# Fitting a minibinder to an HTH asnC-type domain-containing protein

The binder covers a helix, a neighbouring strand and the loop after it on the target, an HTH asnC-type domain-containing protein from Chloroflexota. All structures and outcomes here come from computational prediction, not measurement.

Target sequence: MYKLDQTDWGIIVLLNKDGRMPSAEIARRLGNISARTVTNRIEALTEHGIINVRAIVNPETVGYCVMADVFIEVEPGRVREVAELAAKFPQVSYVACATGESDVSITLRVRSIEELFDFTTEKLGKIPGVRRTQTYLLPLKIKDLDTWLPPGIPEAFGSGDLIEKLPVKNGIDQKEYTPR

Starting binder: YREDENNEFIVKAPAETLEEAIDWMLENFDFSGVDIVLYLIVKDPDRPPRKYKLRIYEEDGKLEVKVLN

Backbone model:
Amino acid sequence: MYKLDQTDWGIIVLLNKDGRMPSAEIARRLGNISARTVTNRIEALTEHGIINVRAIVNPETVGYCVMADVFIEVEPGRVREVAELAAKFPQVSYVACATGESDVSITLRVRSIEELFDFTTEKLGKIPGVRRTQTYLLPLKIKDLDTWLPPGIPEAFGSGDLIEKLPVKNGIDQKEYTPR
Amino acid sequence: YREDENNEFIVKAPAETLEEAIDWMLENFDFSGVDIVLYLIVKDPDRPPRKYKLRIYEEDGKLEVKVLN
Repeated sequence: MYKLDQTDWGIIVLLNKDGRMPSAEIARRLGNISARTVTNRIEALTEHGIINVRAIVNPETVGYCVMADVFIEVEPGRVREVAELAAKFPQVSYVACATGESDVSITLRVRSIEELFDFTTEKLGKIPGVRRTQTYLLPLKIKDLDTWLPPGIPEAFGSGDLIEKLPVKNGIDQKEYTPR
Repeated sequence: YREDENNEFIVKAPAETLEEAIDWMLENFDFSGVDIVLYLIVKDPDRPPRKYKLRIYEEDGKLEVKVLN
């Protein structure tokens, strides 16, 4: 089990703003830490799966301007199976098993409404175990996971009071983290 | 036209009237080259949502919208 300290959170906040920020720049902004230590912390954060530093493709800029949510009703006992099959399609950008009136929730990125119609009816709707789909066309994305941080963490680091405002004074770890 | 009762397509439009909702839908989505059936839900904050079945198609290079029921 990997425990995050104030230095780790400071690194995470800075990388969330600029994933290419050099370790020396991070060390300079945090203070009282070497660039070598920052590098080692980033490697550890990555190795333990705490962060992933990746390029994010903006679908609209590469012609994938049509976004839709699909809600899928699935035969009892087949929800996990259907969700996993749906996740294999490259048009699918998000899949979750849901509770309530639908069993699988999907987000799609495609190039045209014709492609959307064809994909949902000929691919998603044909997955064994799918009973019905409802597709909602989405005009605008406001927020995605790439900008998410735990509540309270951005405020502690956004004002430049990194050391004094961290919620980790009483030993926050992965099991005891309480976002607020 | 294309219709599939088990695979419904839905647009929710913030509008007071069907005409406004259709205008909103056509402004926000590109229906060029299709002949499909979808459901338009008119979401007026002062009234219950109203649902219309529409056919959207091109005729002579012009986009047409027909209310089916």

The binder's first strand pairs with target Thr133 to Leu137 through backbone hydrogen bonds. Residues numbered up to 69 below are the binder's, and higher numbers are the target's. Each variant is built on and compared with the reference, the best design so far.

## Phe9 to Tyr, Phe31 to Val

Problem: Do Phe9 to Tyr and Phe31 to Val compromise recognition of the target?

Solution: Yes, predicted recognition suffers. On the first strand, Tyr9 hydrogen-bonds to target Thr120 but gives up phenylalanine's packing against Leu116 and Thr121. The smaller loop residue Val31 hardly reaches Ile113. Either loss of nonpolar contact could matter.

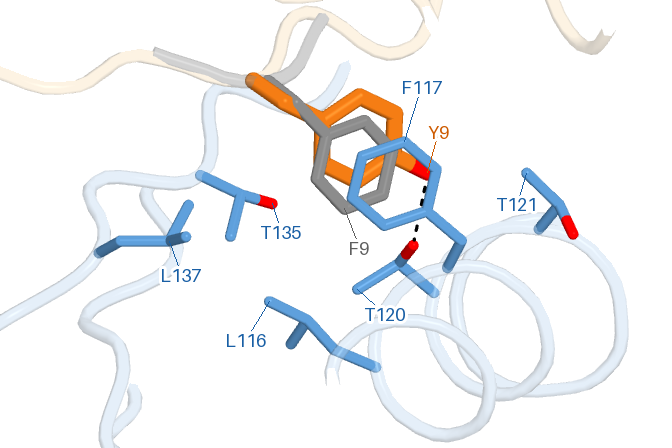
Phe9 to Tyr near target Leu116, Phe117 and Thr120, with the old side chain gray, the new one orange and target residues blue. The close-ups each come from a single predicted structure, whose polar contacts are dashed; some don't hold up in repeat predictions, and the text doesn't count them.

## Arg2 to Tyr, Val34 to Ile

Problem: With Arg2 to Tyr and Val34 to Ile, how would the binder fare?

Solution: Likely on par with the reference. Loop residue 2 trades Phe117 packing and an Asp118 salt bridge for contact with target Thr121. The larger Ile34, also in a loop, keeps Glu114 and adds Ile113, perhaps compensating.

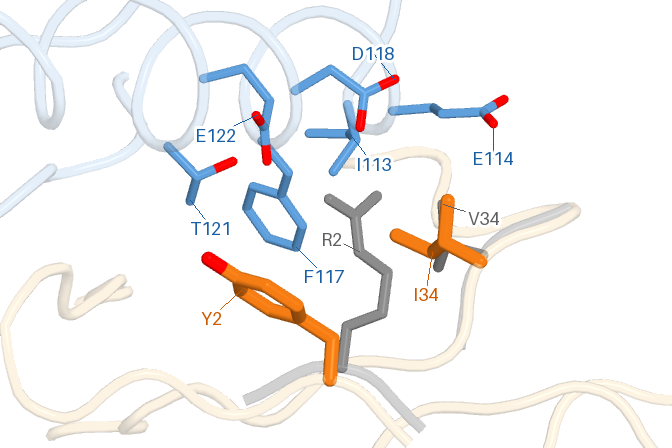
Arg2 to Tyr and Val34 to Ile, with target Ile113, Glu114, Asp118 and Thr121.

## Ile10 to Met, Asp30 to Trp

Problem: Do Ile10 to Met and Asp30 to Trp make the binder stick better?

Solution: No, predicted binding worsens. Met10 keeps the strand pairing and packing on target Gln134 and Tyr136, while loop residue 30 still only grazes Ile113. The contacts do not explain the decline, and Glu8 even gains a salt bridge to Arg132.

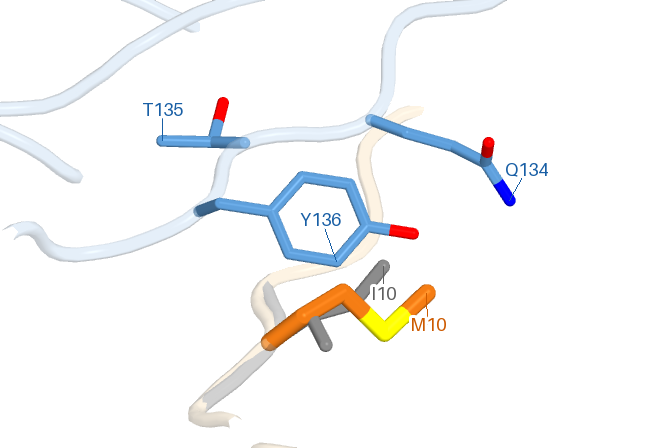
Ile10 to Met beside target Gln134 and Tyr136.

## Asn7 to Ser, Ile36 to Leu

Problem: Do Asn7 to Ser and Ile36 to Leu weaken binding?

Solution: No, predicted binding looks unaffected. On the first strand, Ser7 keeps the hydrogen bond to target Thr133 but leaves Thr121, which binder Asp4 now contacts. On the second strand, Leu36 packs against Phe117 as its isomer does.

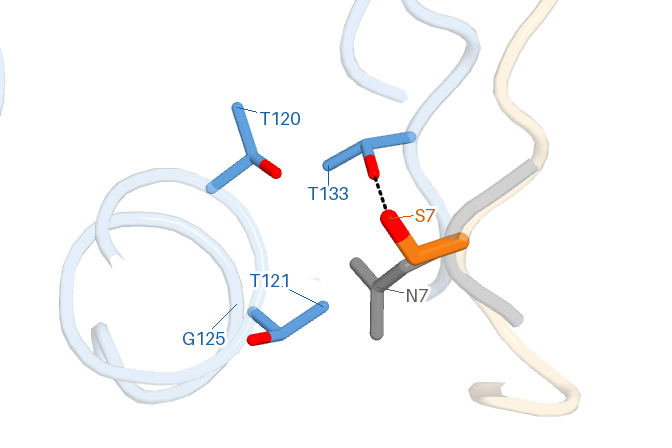
Asn7 to Ser near target Thr121 and Thr133.

## Phe29 to Val, Val34 to Arg

Problem: Is recognition compromised by Phe29 to Val and Val34 to Arg?

Solution: Yes, severely, the prediction indicates. In its loop, Phe29 spans target Leu137, Leu138 and Pro139, whereas the small valine meets Ile113 and Leu137. Arg34 leaves Glu114 for Phe117 and Asp118, but binder Arg2 loses those same partners, so the salt bridge merely changes hands.

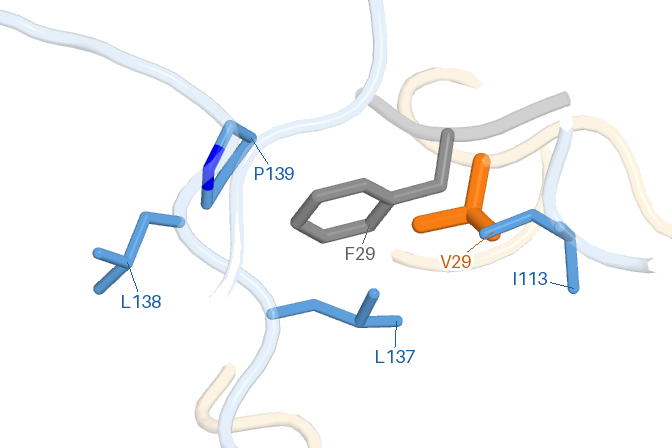
Phe29 to Val among target Ile113, Leu137, Leu138 and Pro139.

## Phe29 to Ile, Ile36 to Thr

Problem: How would a variant carrying Phe29 to Ile and Ile36 to Thr compare?

Solution: Likely worse than the reference. Ile29 also reaches target Ile113 while releasing Leu138 and Pro139, suggesting that a branched side chain cannot replace the flat ring. Thr36 still meets Phe117, but offers it less nonpolar surface.

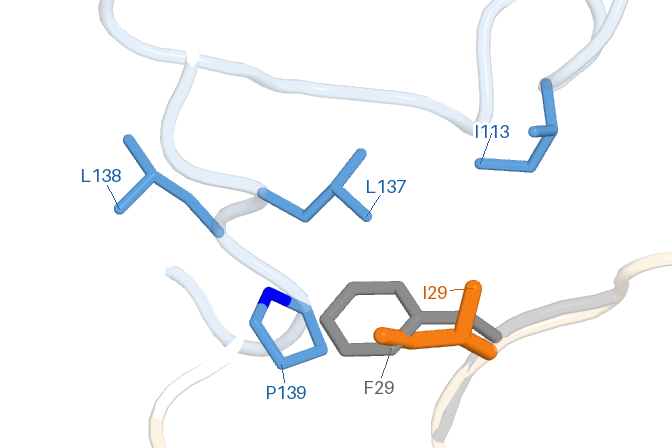
Phe29 to Ile beside target Ile113 and Leu137 to Pro139.

## Arg2 to Lys, Lys12 to Glu

Problem: In your view, do Arg2 to Lys and Lys12 to Glu help the binder stick?

Solution: Yes, predicted binding improves, and this variant becomes the reference. Lys2 loses target Phe117 and Asp118 and finds no stable partner. Glu12, on the first strand, packs against Tyr136 as lysine does, and binder Phe31 gains Leu137. The charge reversal might help, but the contacts give no clear explanation.

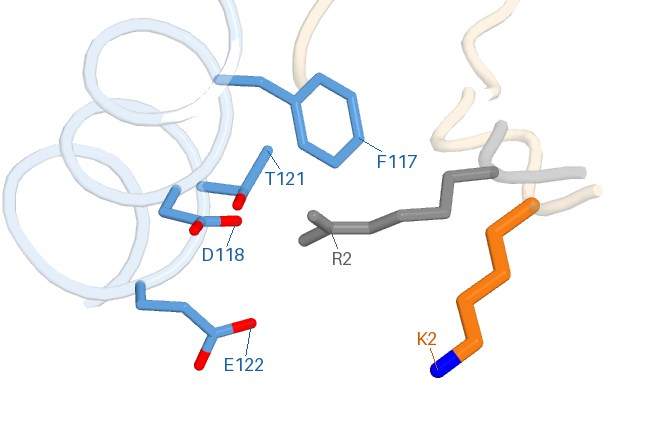
Arg2 to Lys near target Phe117 and Asp118.

## Asp4 to His, Phe29 to Tyr

Problem: Do Asp4 to His and Phe29 to Tyr weaken binding?

Solution: Yes, they are predicted to. Loop residue 4 goes from grazing target Thr121 to packing against it. Tyr29 gains Ile113 but loses Leu138, while binder Asn28 loses Pro139 and Phe31 loses Leu137. The added hydroxyl may disturb this largely nonpolar cluster.

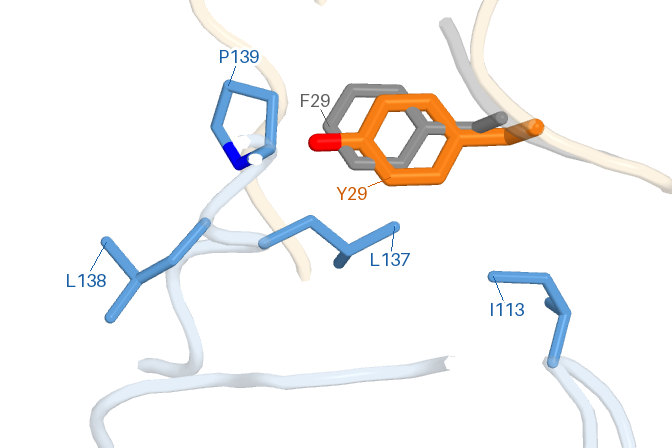
Phe29 to Tyr with target Ile113, Leu137, Leu138 and Pro139.

## Ile10 to Thr, Phe31 to Tyr

Problem: Do Ile10 to Thr and Phe31 to Tyr compromise recognition?

Solution: Yes, predicted recognition falls sharply. Thr10 preserves the strand pairing and Tyr136 contact but loses target Gln134. Tyr31 keeps Ile113 but loses Leu137, and binder Phe9 leaves Thr121. Both mutations add hydroxyls where hydrocarbon seems to fit better.

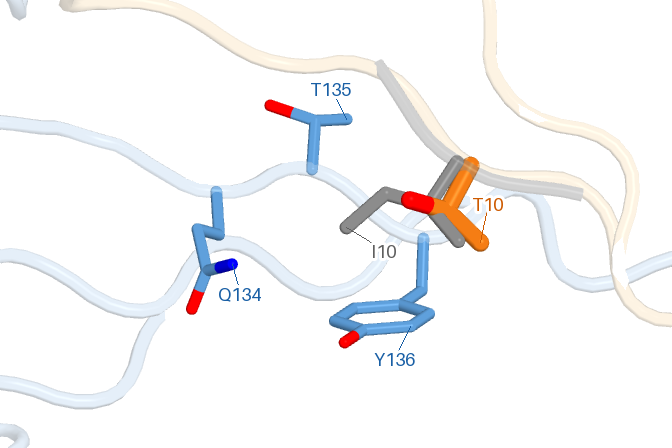
Ile10 to Thr beside target Gln134 and Tyr136.

## Phe9 to Leu, Ile36 to Leu

Problem: Were the binder to carry Phe9 to Leu and Ile36 to Leu, how would it fare?

Solution: Likely better than the reference, which this variant replaces. Leu9 keeps target Leu116 and Thr135, trading Phe117, Thr120 and Thr121 for Leu137. Leu36 stays on Phe117. Binder Lys2 gains a salt bridge to Glu114 and Asp4 packs against Thr121, while Val34 leaves Glu114. Leucine may fit better between the target's helix and strand, though neither mutation is tested alone.

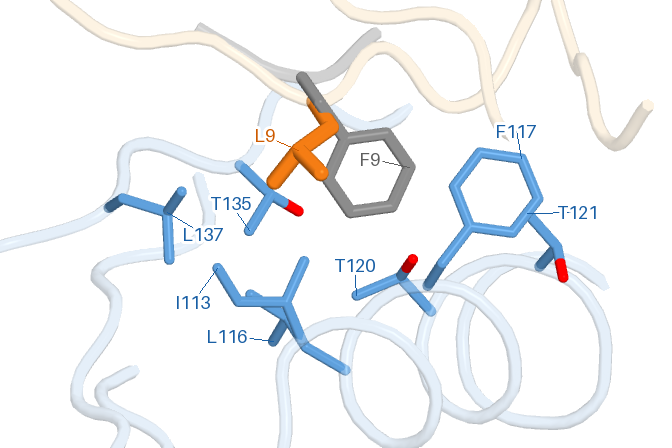
Phe9 to Leu among target Leu116, Phe117, Thr135 and Leu137.

## Lys2 to Arg, Leu9 to Tyr

Problem: Would Lys2 to Arg and Leu9 to Tyr make the binder stick better?

Solution: No, predicted binding is much worse. Arg2 keeps the reference's contacts with target Phe117 and Asp118 but loses the Glu114 salt bridge. Tyr9 again hydrogen-bonds to Thr120, abandoning Leu116 and Leu137 for Phe117, and binder Asp4 and Asn7 leave Thr121. The polar ring probably fits poorly.

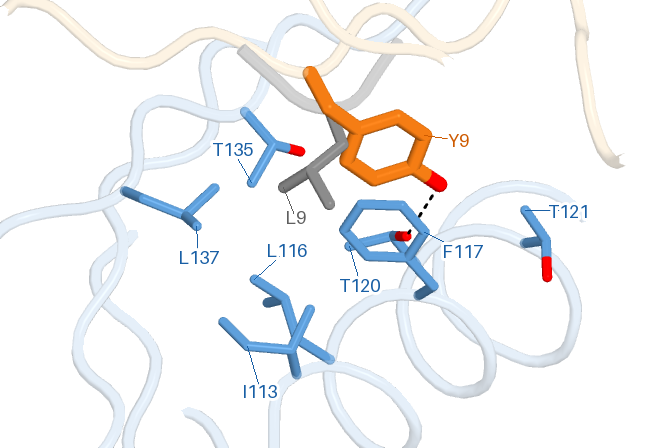
Leu9 to Tyr near target Leu116, Thr120 and Leu137.

## Ile10 to Phe, Phe29 to Val

Problem: Is binding weakened by Ile10 to Phe and Phe29 to Val?

Solution: Yes, in the model. Phe10 retains isoleucine's partners, while Val29 trades target Leu138 for Ile113. Binder Leu9 loses Leu116 and Phe31 loses Leu137, hinting at looser hydrophobic packing overall.

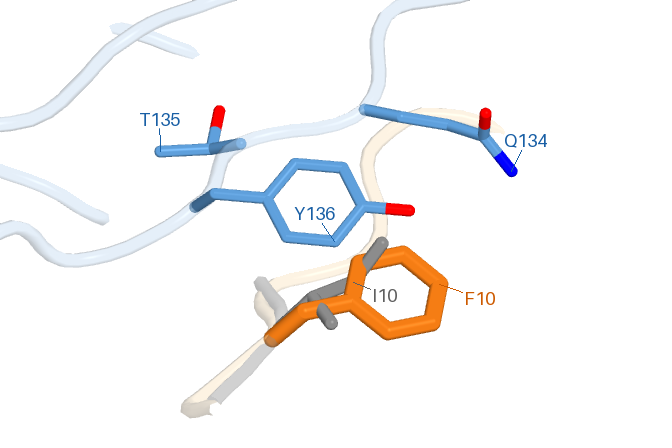
Ile10 to Phe beside target Gln134 and Tyr136.

## Glu8 to His, Leu9 to Val

Problem: Do Glu8 to His and Leu9 to Val compromise recognition?

Solution: No, predicted recognition is about the same. His8 keeps the strand's backbone bonds to target Thr133 and Thr135, and the lost Gln134 hydrogen bond appears dispensable. Val9 trades Leu116 and Thr135 for Phe117 while holding Leu137, so a smaller aliphatic residue seems acceptable.

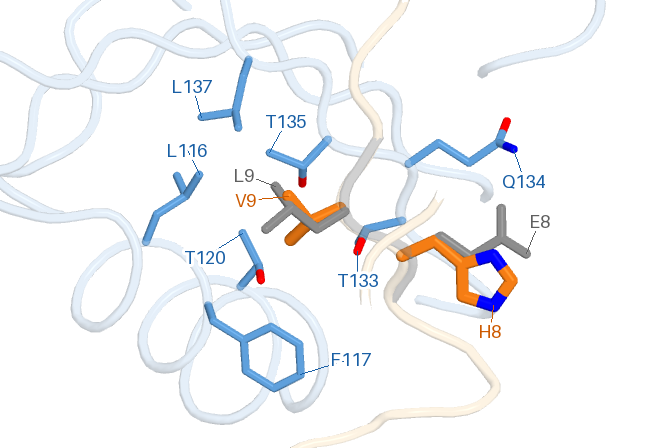
Glu8 to His and Leu9 to Val, with target Leu116, Phe117, Gln134 and Leu137.

## Glu8 to Leu, Phe29 to Ile

Problem: How would the binder fare with Glu8 to Leu and Phe29 to Ile?

Solution: Likely worse than the reference. Leu8 preserves the pairing but cannot hydrogen-bond to target Gln134. Ile29 swaps Leu138 for Ile113, binder Leu9 and Phe31 lose Leu137, and Leu36 loses Phe117. Since the Gln134 bond seems dispensable, disturbed packing is the likelier cause.

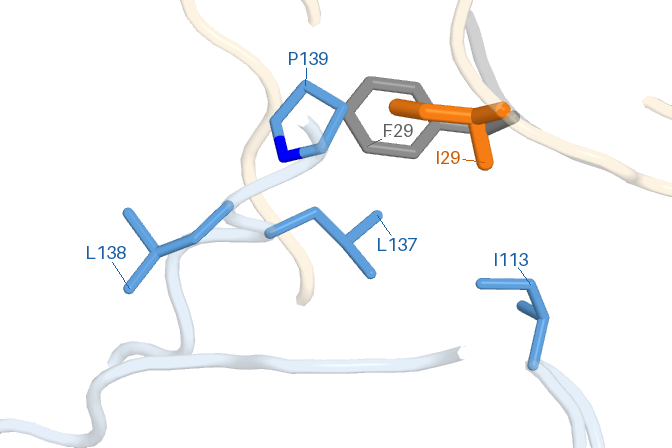
Phe29 to Ile near target Ile113, Leu137 and Leu138.

## Glu8 to Gln, Glu12 to Asp

Problem: Do Glu8 to Gln and Glu12 to Asp improve the binder's grip?

Solution: No, predicted binding stays roughly where it is. Gln8 keeps the backbone bonds but loses target Gln134, and the shorter Asp12 leaves Tyr136 while staying negative. Binder Leu9 and Phe31 also lose Leu137, and Asn28 loses Pro139. The contacts do not explain why this is tolerated.

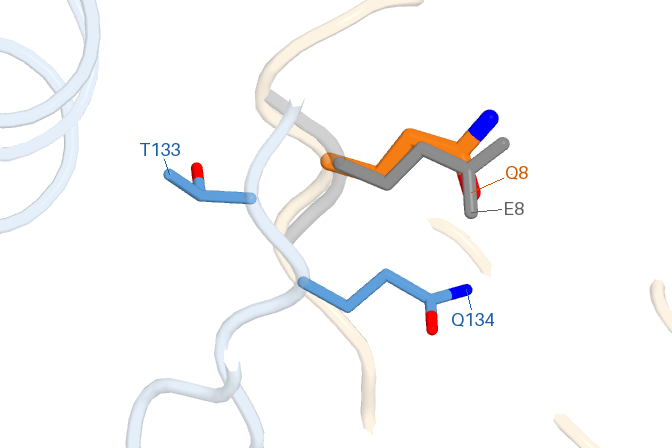
Glu8 to Gln beside target Thr133 and Gln134.

## Lys2 to Arg, Glu12 to Lys

Problem: Do Lys2 to Arg and Glu12 to Lys weaken binding?

Solution: Yes, predicted binding weakens. Arg2 again lacks the salt bridge to target Glu114, Lys12 still packs against Tyr136, and binder Leu9 loses Leu116. Undoing the earlier pair supports its benefit without showing which mutation matters.

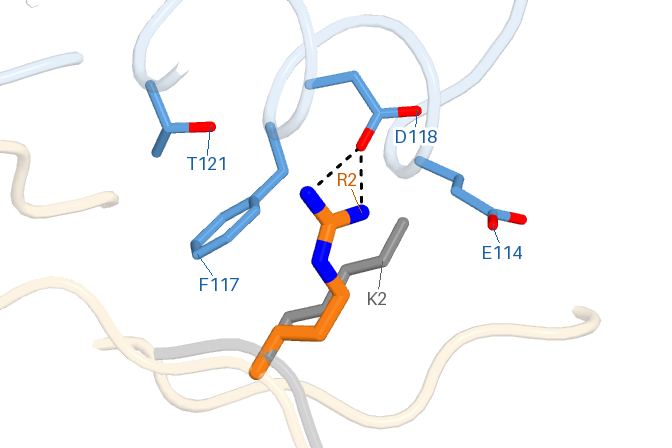
Lys2 to Arg near target Glu114, Phe117 and Asp118.

## Asp4 to Leu, Glu12 to Asp

Problem: Is recognition compromised by Asp4 to Leu and Glu12 to Asp?

Solution: Yes, greatly, according to the prediction. Leu4 still packs against target Thr121, Asp12 leaves Tyr136, and binder Leu9 loses Leu116. Asp12 is tolerated alongside Gln8, so suspicion falls on replacing the loop's small charged residue with leucine, though the contacts reveal little.

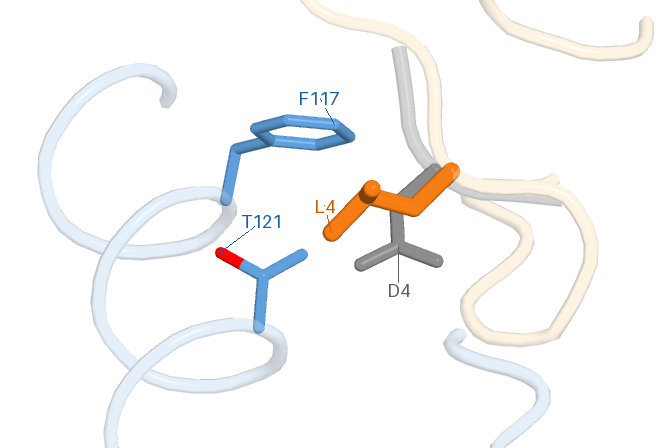
Asp4 to Leu near target Phe117 and Thr121.

## Asn7 to Asp, Ile10 to Arg

Problem: How would a variant with Asn7 to Asp and Ile10 to Arg fare?

Solution: Likely far worse than the reference. Both keep their partners and add hydrogen bonds, Asp7 to target Thr135 and Arg10 to Tyr136. However, binder Glu8 loses Gln134, Leu9 loses Leu116 and Leu36 loses Phe117. Moving charges out of water into the interface may cost more than the new bonds repay.

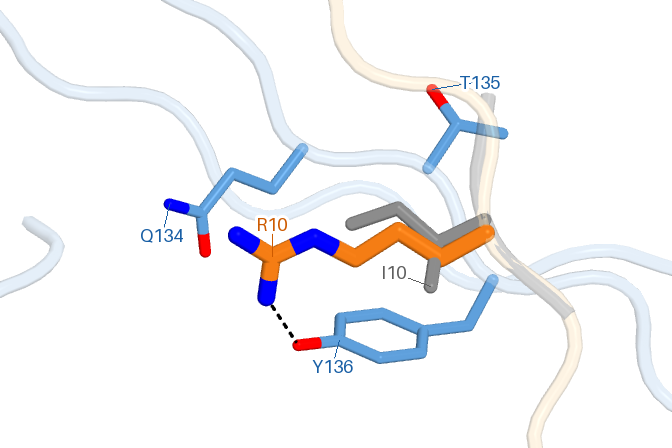
Ile10 to Arg beside target Gln134 and Tyr136.

## What this target wants

The best design carries Arg2 to Lys, Phe9 to Leu, Lys12 to Glu and Ile36 to Leu. It is predicted to bind far better than the starting binder, with a confidently modelled interface.

Final binder: YKEDENNELIVEAPAETLEEAIDWMLENFDFSGVDLVLYLIVKDPDRPPRKYKLRIYEEDGKLEVKVLN

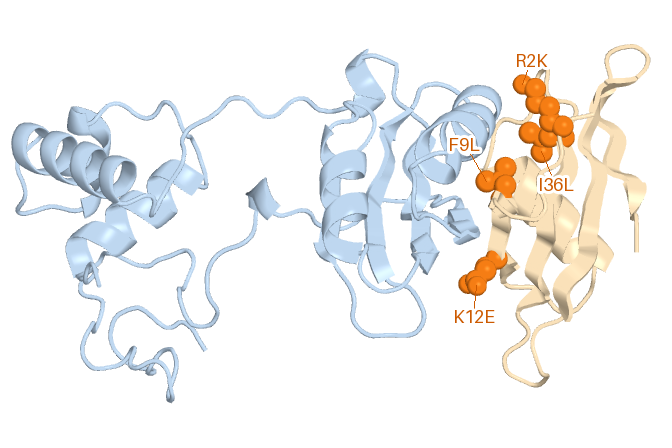
The final complex, with the target pale blue, the binder pale orange and side chains that differ from the start as orange spheres.

Because mutations come in pairs, preferences at single positions are inferences. The predictions favor a binder strand paired with target Thr133 to Leu137 and supported by hydrophobic packing. Binder position 9 suits leucine or valine near Leu137, and position 10 suits isoleucine against Gln134 and Tyr136. Phe29 covers Leu137 to Pro139, Phe31 meets Ile113 and Leu137, and leucine or isoleucine at 36 rests on Phe117.

Around this core, the predictions favor Lys2 near target Glu114 and Asp118, together with an acidic residue at 12, and keeping Asp4. Position 8 accepts glutamate, glutamine or histidine. They disfavor tyrosine at 9 and every tested replacement of Ile10, Phe29 or Phe31, and suggest avoiding extra hydrogen bonds that come at the expense of nonpolar packing.